# Antibody variants against an Ig-like domain-containing protein

A lone phenylalanine is the only aromatic residue in the site we are considering, a surface of strands and adjoining loops on an Ig-like domain-containing protein. Our binder is an antibody Fv. Every structure here is a prediction, and every statement about binding is drawn from those models, with nothing measured.

The target sequence is: MVWVEEHTGDGGVASGGAWDKLPTILTVACEGGGDVQVTMQSQGTEVAAFSVGCPAGTAGTGSVAMEAGIVRPGSFTITVDASSQNVRWSLTVTQPE

The starting design is: VH: QVQLVQSGAEVKKPGASVKVSCKASGYTYRAYFMNWMRQAPGQGLEWMGWILSYNDLTTYADKFQGRVTFTLDTSISTAYMELSRLRSDDTAVYYCARQPNGYGNGPLAYWGQGTLVTVSS VL: DVVMTQSPLSLPVTLGQPASISCRSSQSVSGSHGNTSLHWYLQKPGQSPQLLIYLASNRFSGVPDRFSGSGSGTDFTLKISRVEAEDVGVYYCMQNFFQPPTFGQGTKLEIK

The two are predicted to dock like this:
């Protein structure tokens, strides 16, 4: 489980401890105008890629739900490529039982 | 091939509540968002919100916040939409629909047949 | 909310002739990396909507090749190369790049 409270501009997170027996939910929120491109790599393989629009005055959100087995056991990385330095974003990764 | 089958038409008085069901079958992907839309007579489509199939995470459109509740019974693959404090302008056909996979910004590939809810005084 | 504006709202077409429907968004629904969450649906009389085009230009499975979608940013077009009687109904564009997802007001295609 991963939580990034707030970041501005390009960024990412790396984490370990993923289980392949649980589904994986990746949710991104952003604001500040523009958009973010989000990718998730599991064991060197891209397992999710999507974009989220980031309104200037309100938060935008986007989510991907991945079935059990898609995210491999162990480490993963998430990369957030923001359209500008002014985009603010947050993300969560959960594996609900 | 995914099928979404909704409950039958309902007639309600103002102030009542309605609960519409949407039963999924034949689906090949278990991690998905069930979306709810409505369409007033002669009008366009309006998104009401969604519920995630695993953990009951819900998002409601601002217009319906406080009046609508989405629930899910995964044991029978059925999603529910309950709309309370009904008004005559809630008369509409209510649809469930979902993406073909777990991407929330993907297209609504599968639609239920619609449920007409009529609110009359 | 992103406003999706369709034109025309009413589209009478002679059988066998081409048709073109425009959809404009109040903000770009194409990401800086080219991702476009813009989808087209047809609602035939008495039926629920059905997906025609997804991600601006991809035909959904089973959709005839006379349907095509194009556009990026704020301007999108659905084209029917030769209108058939079964194409009658209301066409909607939808964006879900921004929350909440929003639909255009619809274009009613009729045979004249």
């Amino acid at each position: 489980m991963v939580w990034v409270e707030e970041h501005t501009g390009d960024g990412g997170v790396a984490s370990g401890g993923a289980w392949d027996k649980l589904p994986t939910i990746l949710t991104v929120a952003c604001e500040g105008g523009g958009d973010v491109q989000v990718t998730m790599q599991s064991q060197g393989t891209e397992v999710a890629a999507f974009s989220v629009g980031c309104p200037a005055g309100t938060a935008g959100t986007g989510s991907v739900a991945m079935e059990a087995g898609i995210v491999r056991p162990g480490s993963f990385t998430i990369t957030v490529d923001a359209s500008s330095q002014n985009v603010r974003w947050s993300l969560t990764v959960t594996q609900p039982e | 091939q995914v099928q979404l089958v909704q409950s039958g038409a309902e007639v309600k008085k103002p102030g009542a509540s309605v609960k519409v069901s949407c039963k999924a079958s034949g689906y090949t992907y278990r991690a998905y968002f069930m979306n709810w839309m409505r369409q007033a007579p002669g009008q366009g489509l309006e998104w009401m919100g969604w519920i995630l199939s695993y953990n009951d995470l819900t998002t409601y459109a601002d217009k319906f916040q406080g009046r609508v509740t989405f629930t899910l019974d995964t044991s029978i693959s059925t999603a529910y939409m309950e709309l309370s404090r009904l008004r005559s302008d809630d008369t509409a056909v209510y649809y469930c629909a979902r993406q073909p996979n777990g991407y929330g910004n993907g297209p609504l590939a599968y639609w239920g047949q619609g449920t007409l809810v009529t609110v009359s005084s | 909310d992103v406003v999706m504006t369709q034109s025309p709202l009413s589209l009478p077409v002679t059988l066998g002739q081409p048709a073109s429907i425009s959809c404009r968004s109040s903000q770009s629904v194409s990401g800086s990396h080219g991702n476009t969450s813009l989808h087209w649906y047809l609602q035939k009389p008495g039926q629920s909507p059905q997906l025609l085009i997804y991600l601006a230009s991809n035909r959904f499975s089973g959709v005839p090749d006379r349907f095509s979608g194009s556009g990026s940013g704020t301007d999108f077009t659905l084209k029917i190369s030769r209108v058939e009687a079964e194409d009658v109904g209301v066409y909607y564009c939808m964006q879900n790049f921004f929350q909440p997802p929003t639909f255009g007001q619809g274009t009613k295609l009729e045979i004249k």

Numbering runs sequentially along each chain, without an antibody numbering scheme. That phenylalanine, target F50, lies against heavy Y103 in CDR-H3, a loop that hydrogen-bonds to the target backbone at A49, S51, S63 and A65. The other heavy loops cover target P23, I25 and E67, while the light chain reaches target G53, P55 and the acidic pair D35 and D81. We compare each mutant with the reference, meaning the best design so far.

Mutant 1. Heavy N105->Y is predicted to diminish binding. In the reference, this CDR-H3 asparagine hydrogen-bonds to the backbone of target S51. With tyrosine, the model finds no reliable placement, so we can only infer that a short amide fits beside the strand better than a large ring.

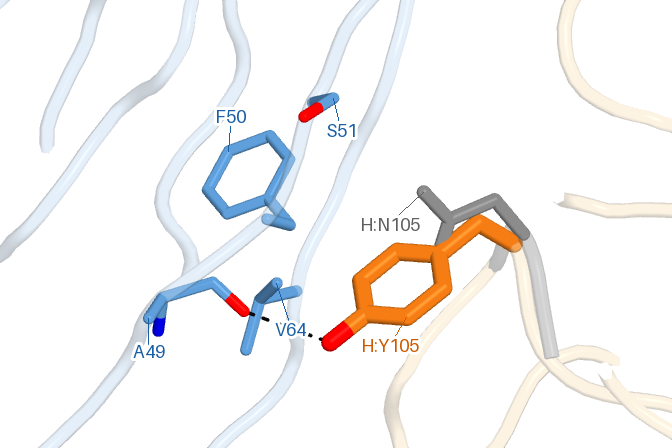
Heavy N105->Y is shown near target A49, F50, S51 and V64, with the old side chain gray, the new one orange and target residues blue. Only one of the repeated predictions is pictured each time, with dashes for its possible hydrogen bonds; some don't hold up in repeat predictions, and the text doesn't count them.

Mutant 2. Light G31->Y leaves predicted binding about the same. The CDR-L1 glycine only grazes target D35, whereas tyrosine rests on target S51 and hydrogen-bonds to its backbone. However, light N35 loses its contacts with target Q37 and S51. Gain and loss seem to cancel, and glycine stays.

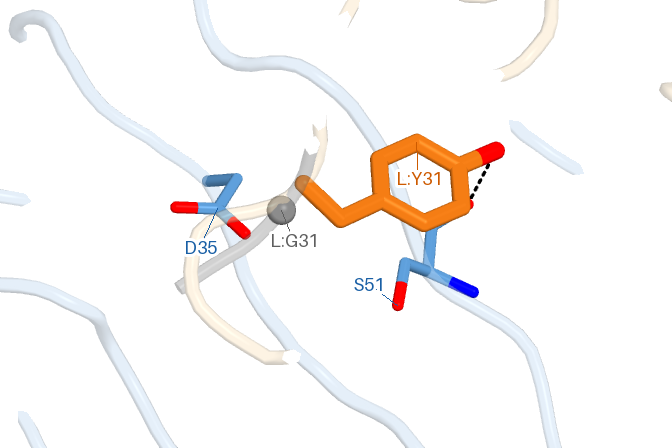
Light G31->Y is shown with target D35 and S51.

Mutant 3. Heavy F33->V/light F98->N is inferior by the score. The original rings lie against the target, heavy F33 of CDR-H1 at S63 and light F98 of CDR-L3 at G53 and P55. The mutant's pose is uncertain. Lost nonpolar surface is a plausible cause, but we cannot separate the two mutations.

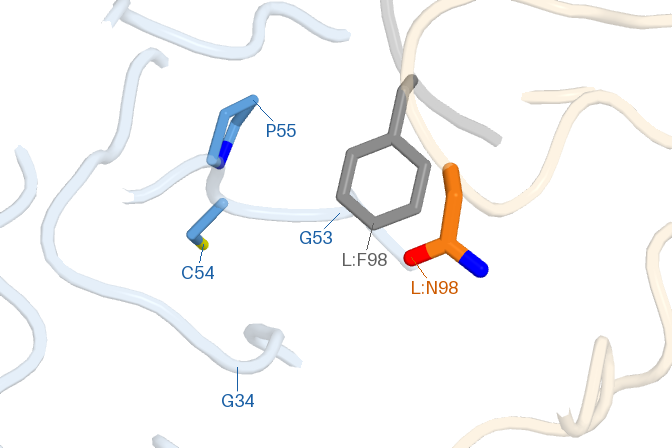
Light F98->N appears beside target G53, C54 and P55.

Mutant 4. For heavy L52->F, the predicted effect is negative. This CDR-H2 leucine meets target I25 in a simple aliphatic contact. Phenylalanine is also hydrophobic, so its size or flat shape may be the difficulty, though there is no dependable pose to confirm that.

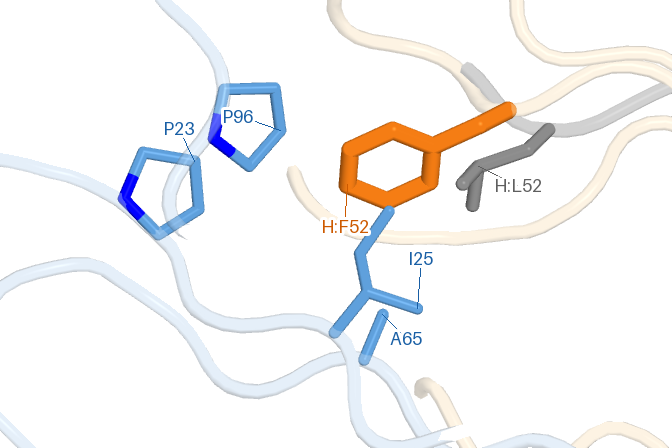
Heavy L52->F is drawn with target P23, I25, A65 and P96.

Mutant 5. Heavy Y54->W is predicted to diminish binding. The tyrosine, also in CDR-H2, rests against target P23, and the tryptophan version cannot be placed with confidence. Aromatic rings often pair well with proline, but this corner may lack room for a larger one.

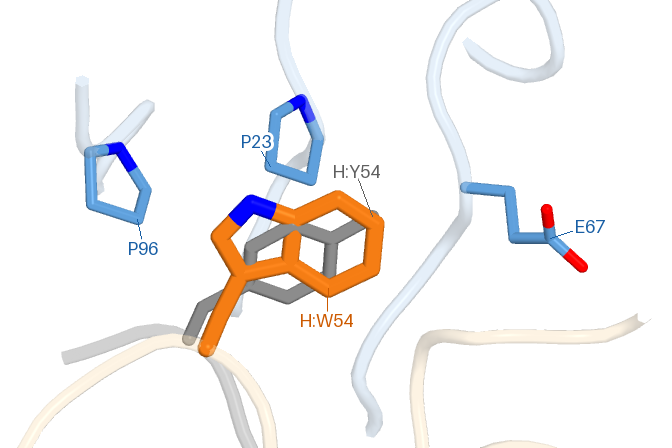
Heavy Y54->W appears with target P23, E67 and P96.

Mutant 6. Light S32->H is predicted to boost binding. The CDR-L1 serine hydrogen-bonds to target D35 through both backbone and side chain. Histidine preserves that pattern, adds a hydrogen bond to target D81, and lies against D35, D81 and S83. Its polar ring appears well sized to span the two carboxylates. This mutant becomes the reference.

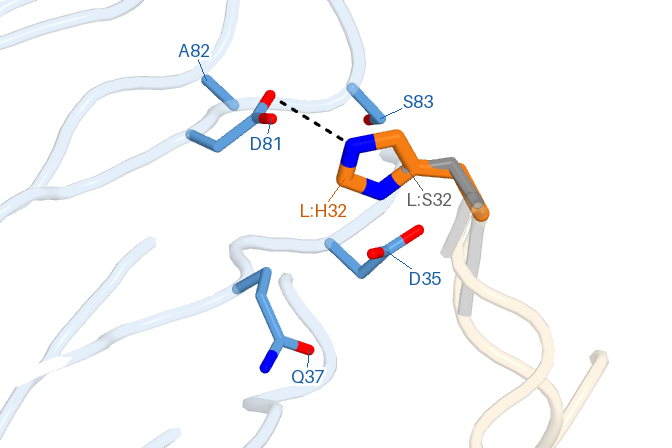
Light S32->H is shown among target D35, D81 and S83.

Mutant 7. Heavy G102->N/light H32->K is far inferior by the score. In the reference, heavy G102 of CDR-H3 pairs backbone to backbone with target A65, and light H32 links target D35 and D81. No trustworthy complex emerges for the mutant, and this comparison cannot tell us whether one mutation or both are responsible.

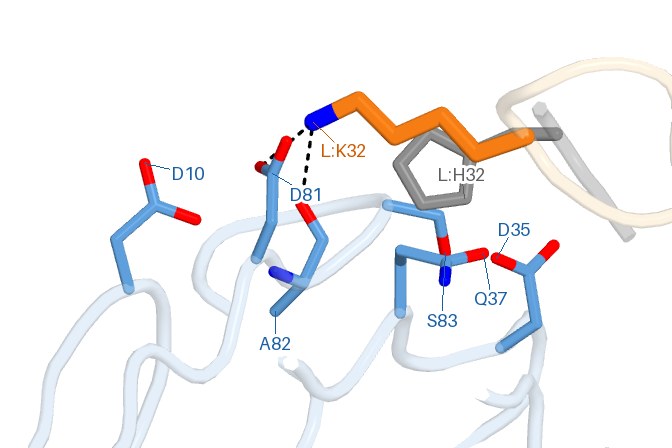
Light H32->K is drawn near target D35, Q37, D81 and S83.

Mutant 8. With light H32->D, the predicted effect is strongly negative. We exchange a ring that hydrogen-bonds to target D35 and D81 for another carboxylate. The new contacts are unresolved, but repulsion between like charges is the natural inference.

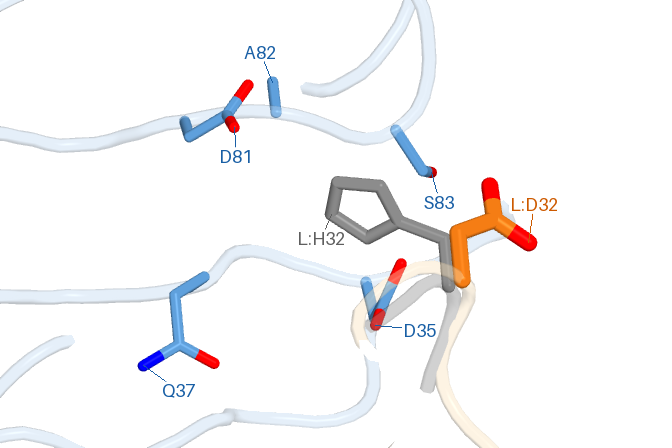
Light H32->D appears with target D35, D81 and S83.

Mutant 9. Heavy G104->L is superior by the score. The CDR-H3 glycine offers target S63 a main-chain hydrogen bond. Leucine keeps that bond and lays its side chain over the same residue, probably burying more surface without disturbing the backbone pairing. We carry it forward alongside light H32.

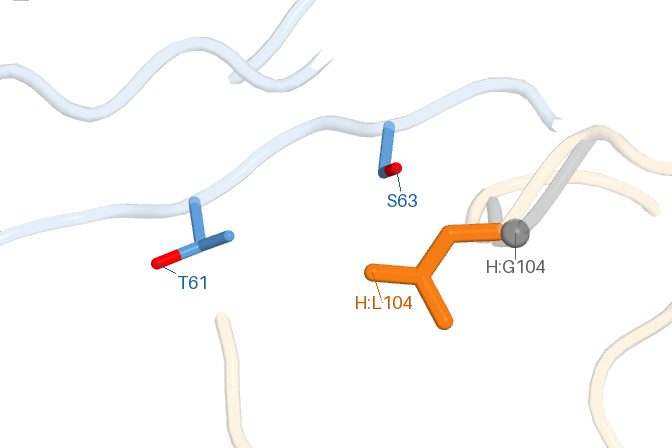
Heavy G104->L is shown beside target T61 and S63.

Mutant 10. Light H32->K, now on its own, is predicted to diminish binding. Lysine retains the backbone hydrogen bond to target D35 and the contact with S83, forms a salt bridge with D81, and bonds to the backbone of A82. Yet it gives up histidine's side-chain bond to D35 and its close fit against D35, D81 and A82. Shape and reach to both acids seem to matter more here than positive charge alone.

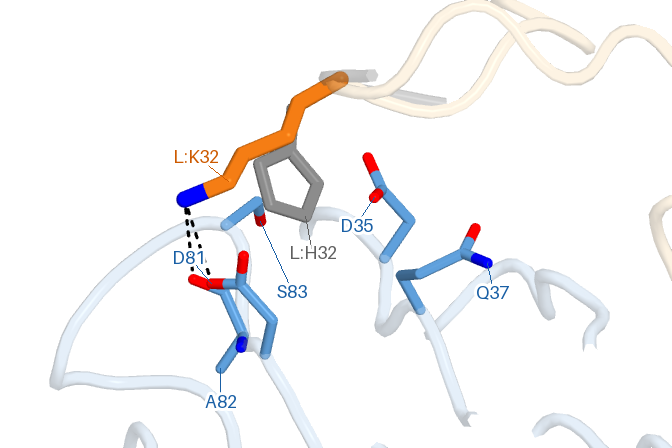
Light H32->K is shown with target D35, D81, A82 and S83.

Mutant 11. Light F98->L is roughly level with the reference by the score. Leucine covers target G53 and P55 as phenylalanine does, suggesting that this contact does not require an aromatic ring. Neighbouring light F97 loses its backbone hydrogen bond to target G53, at little apparent cost. The reference keeps phenylalanine.

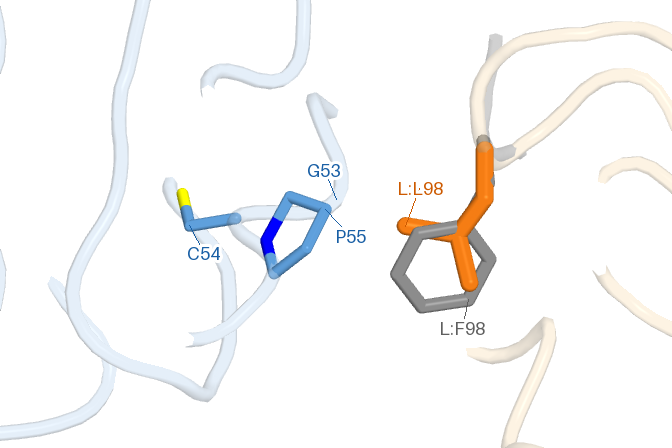
Light F98->L is drawn beside target G53, C54 and P55.

Mutant 12. For heavy Y54->I, the predicted effect is positive. Where tyrosine meets only target P23, isoleucine reaches P23, I25 and P96, and heavy N55 also comes against target I25. Recalling the tryptophan result, we can infer that this nonpolar patch prefers a compact, branched side chain to a broad ring. Isoleucine joins the reference.

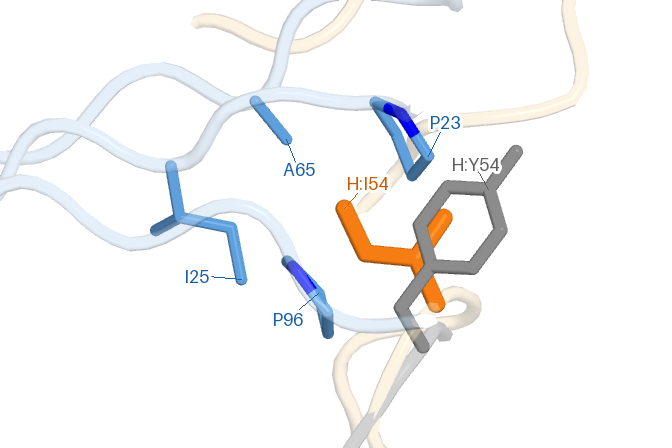
Heavy Y54->I appears among target P23, I25 and P96.

Mutant 13. Heavy A31->R is predicted to diminish binding sharply. The CDR-H1 alanine nestles against target A65, M66 and E67. Arginine could in principle pair with that glutamate, but the mutant has no convincing pose. Most likely, a space that suits a methyl group cannot take such a long side chain.

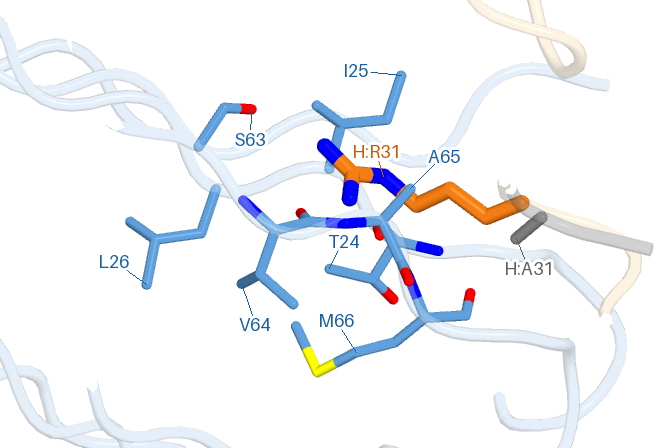
Heavy A31->R is laid onto the earlier design's pose, near target I25, V64, A65 and M66.

Mutant 14. Heavy G102->S is far inferior by the score. Serine keeps the backbone bond with target A65 and even adds packing there. Elsewhere, though, heavy A31 loses touch with target M66 and E67, and heavy N55 with target I25. Even a small side chain here may shift the neighbouring heavy loops, which would also fit the result for the asparagine-containing mutant 7.

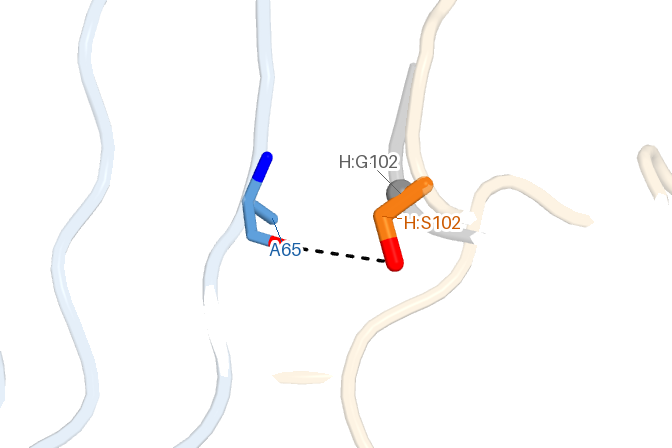
Heavy G102->S is shown with target A65.

Mutant 15. Light H33->K/light T36->A is predicted to boost binding. Both positions are in CDR-L1. Lysine maintains histidine's packing against target Q37 and D81, and replaces a hydrogen bond to D81 with a salt bridge. Light position 36 has no consistent target contact before or after, while light N35 loses its hydrogen bond to target S51. The salt bridge is a plausible explanation, but neither mutation is tested alone. Both are carried forward.

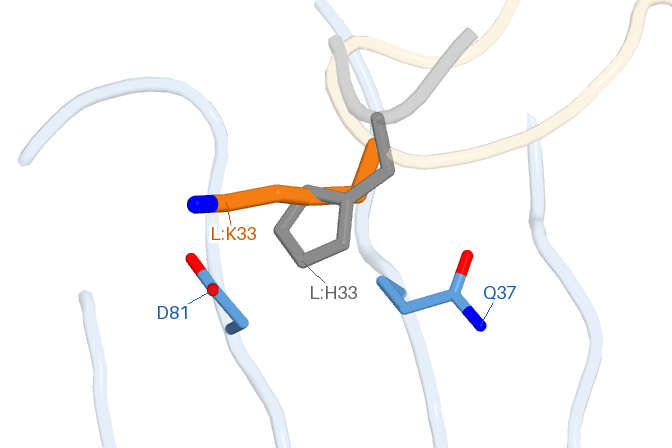
Light H33->K is drawn with target Q37 and D81.

The best design overall is mutant 15, which combines heavy Y54->I/G104->L with light S32->H/H33->K/T36->A. It is far superior to the start by the score, and its interface is modelled with confidence.

Its sequence is: VH: QVQLVQSGAEVKKPGASVKVSCKASGYTYRAYFMNWMRQAPGQGLEWMGWILSINDLTTYADKFQGRVTFTLDTSISTAYMELSRLRSDDTAVYYCARQPNGYLNGPLAYWGQGTLVTVSS VL: DVVMTQSPLSLPVTLGQPASISCRSSQSVSGHKGNASLHWYLQKPGQSPQLLIYLASNRFSGVPDRFSGSGSGTDFTLKISRVEAEDVGVYYCMQNFFQPPTFGQGTKLEIK

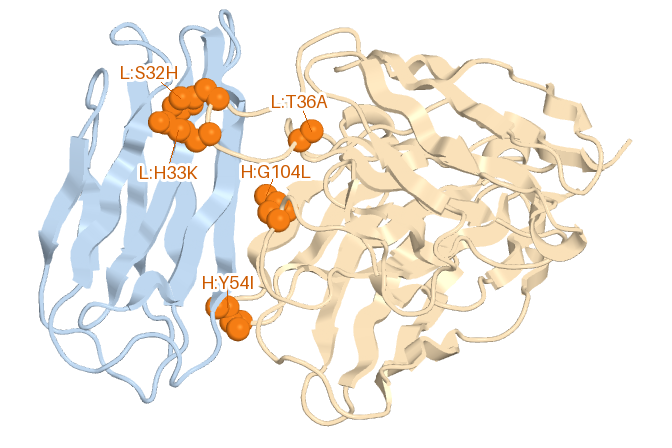
The final complex shows the target in pale blue and the binder in pale orange, with side chains that differ from the start as orange spheres.

So what does this target want from a binder? At the centre, the predictions favor a CDR-H3 that hydrogen-bonds to the target backbone, with glycine at heavy 102, leucine covering target S63 at heavy 104, and a short amide at heavy 105. Heavy Y29, heavy Y103 and light F97 supply aromatic packing, although no mutant tests them.

Around that centre, they favor a small residue at heavy 31 and branched aliphatic side chains at heavy 52 and 54, facing the patch of target P23, I25 and P96. Light 98 accepts either phenylalanine or leucine. At target D35 and D81, they favor histidine at light 32 and lysine at light 33, the latter assessed only together with light A36.

The predictions argue against an acid at light 32, where even lysine falls short of histidine. They also disfavor large rings at heavy 52, 54 and 105, a long side chain at heavy 31, and even a small one at heavy 102.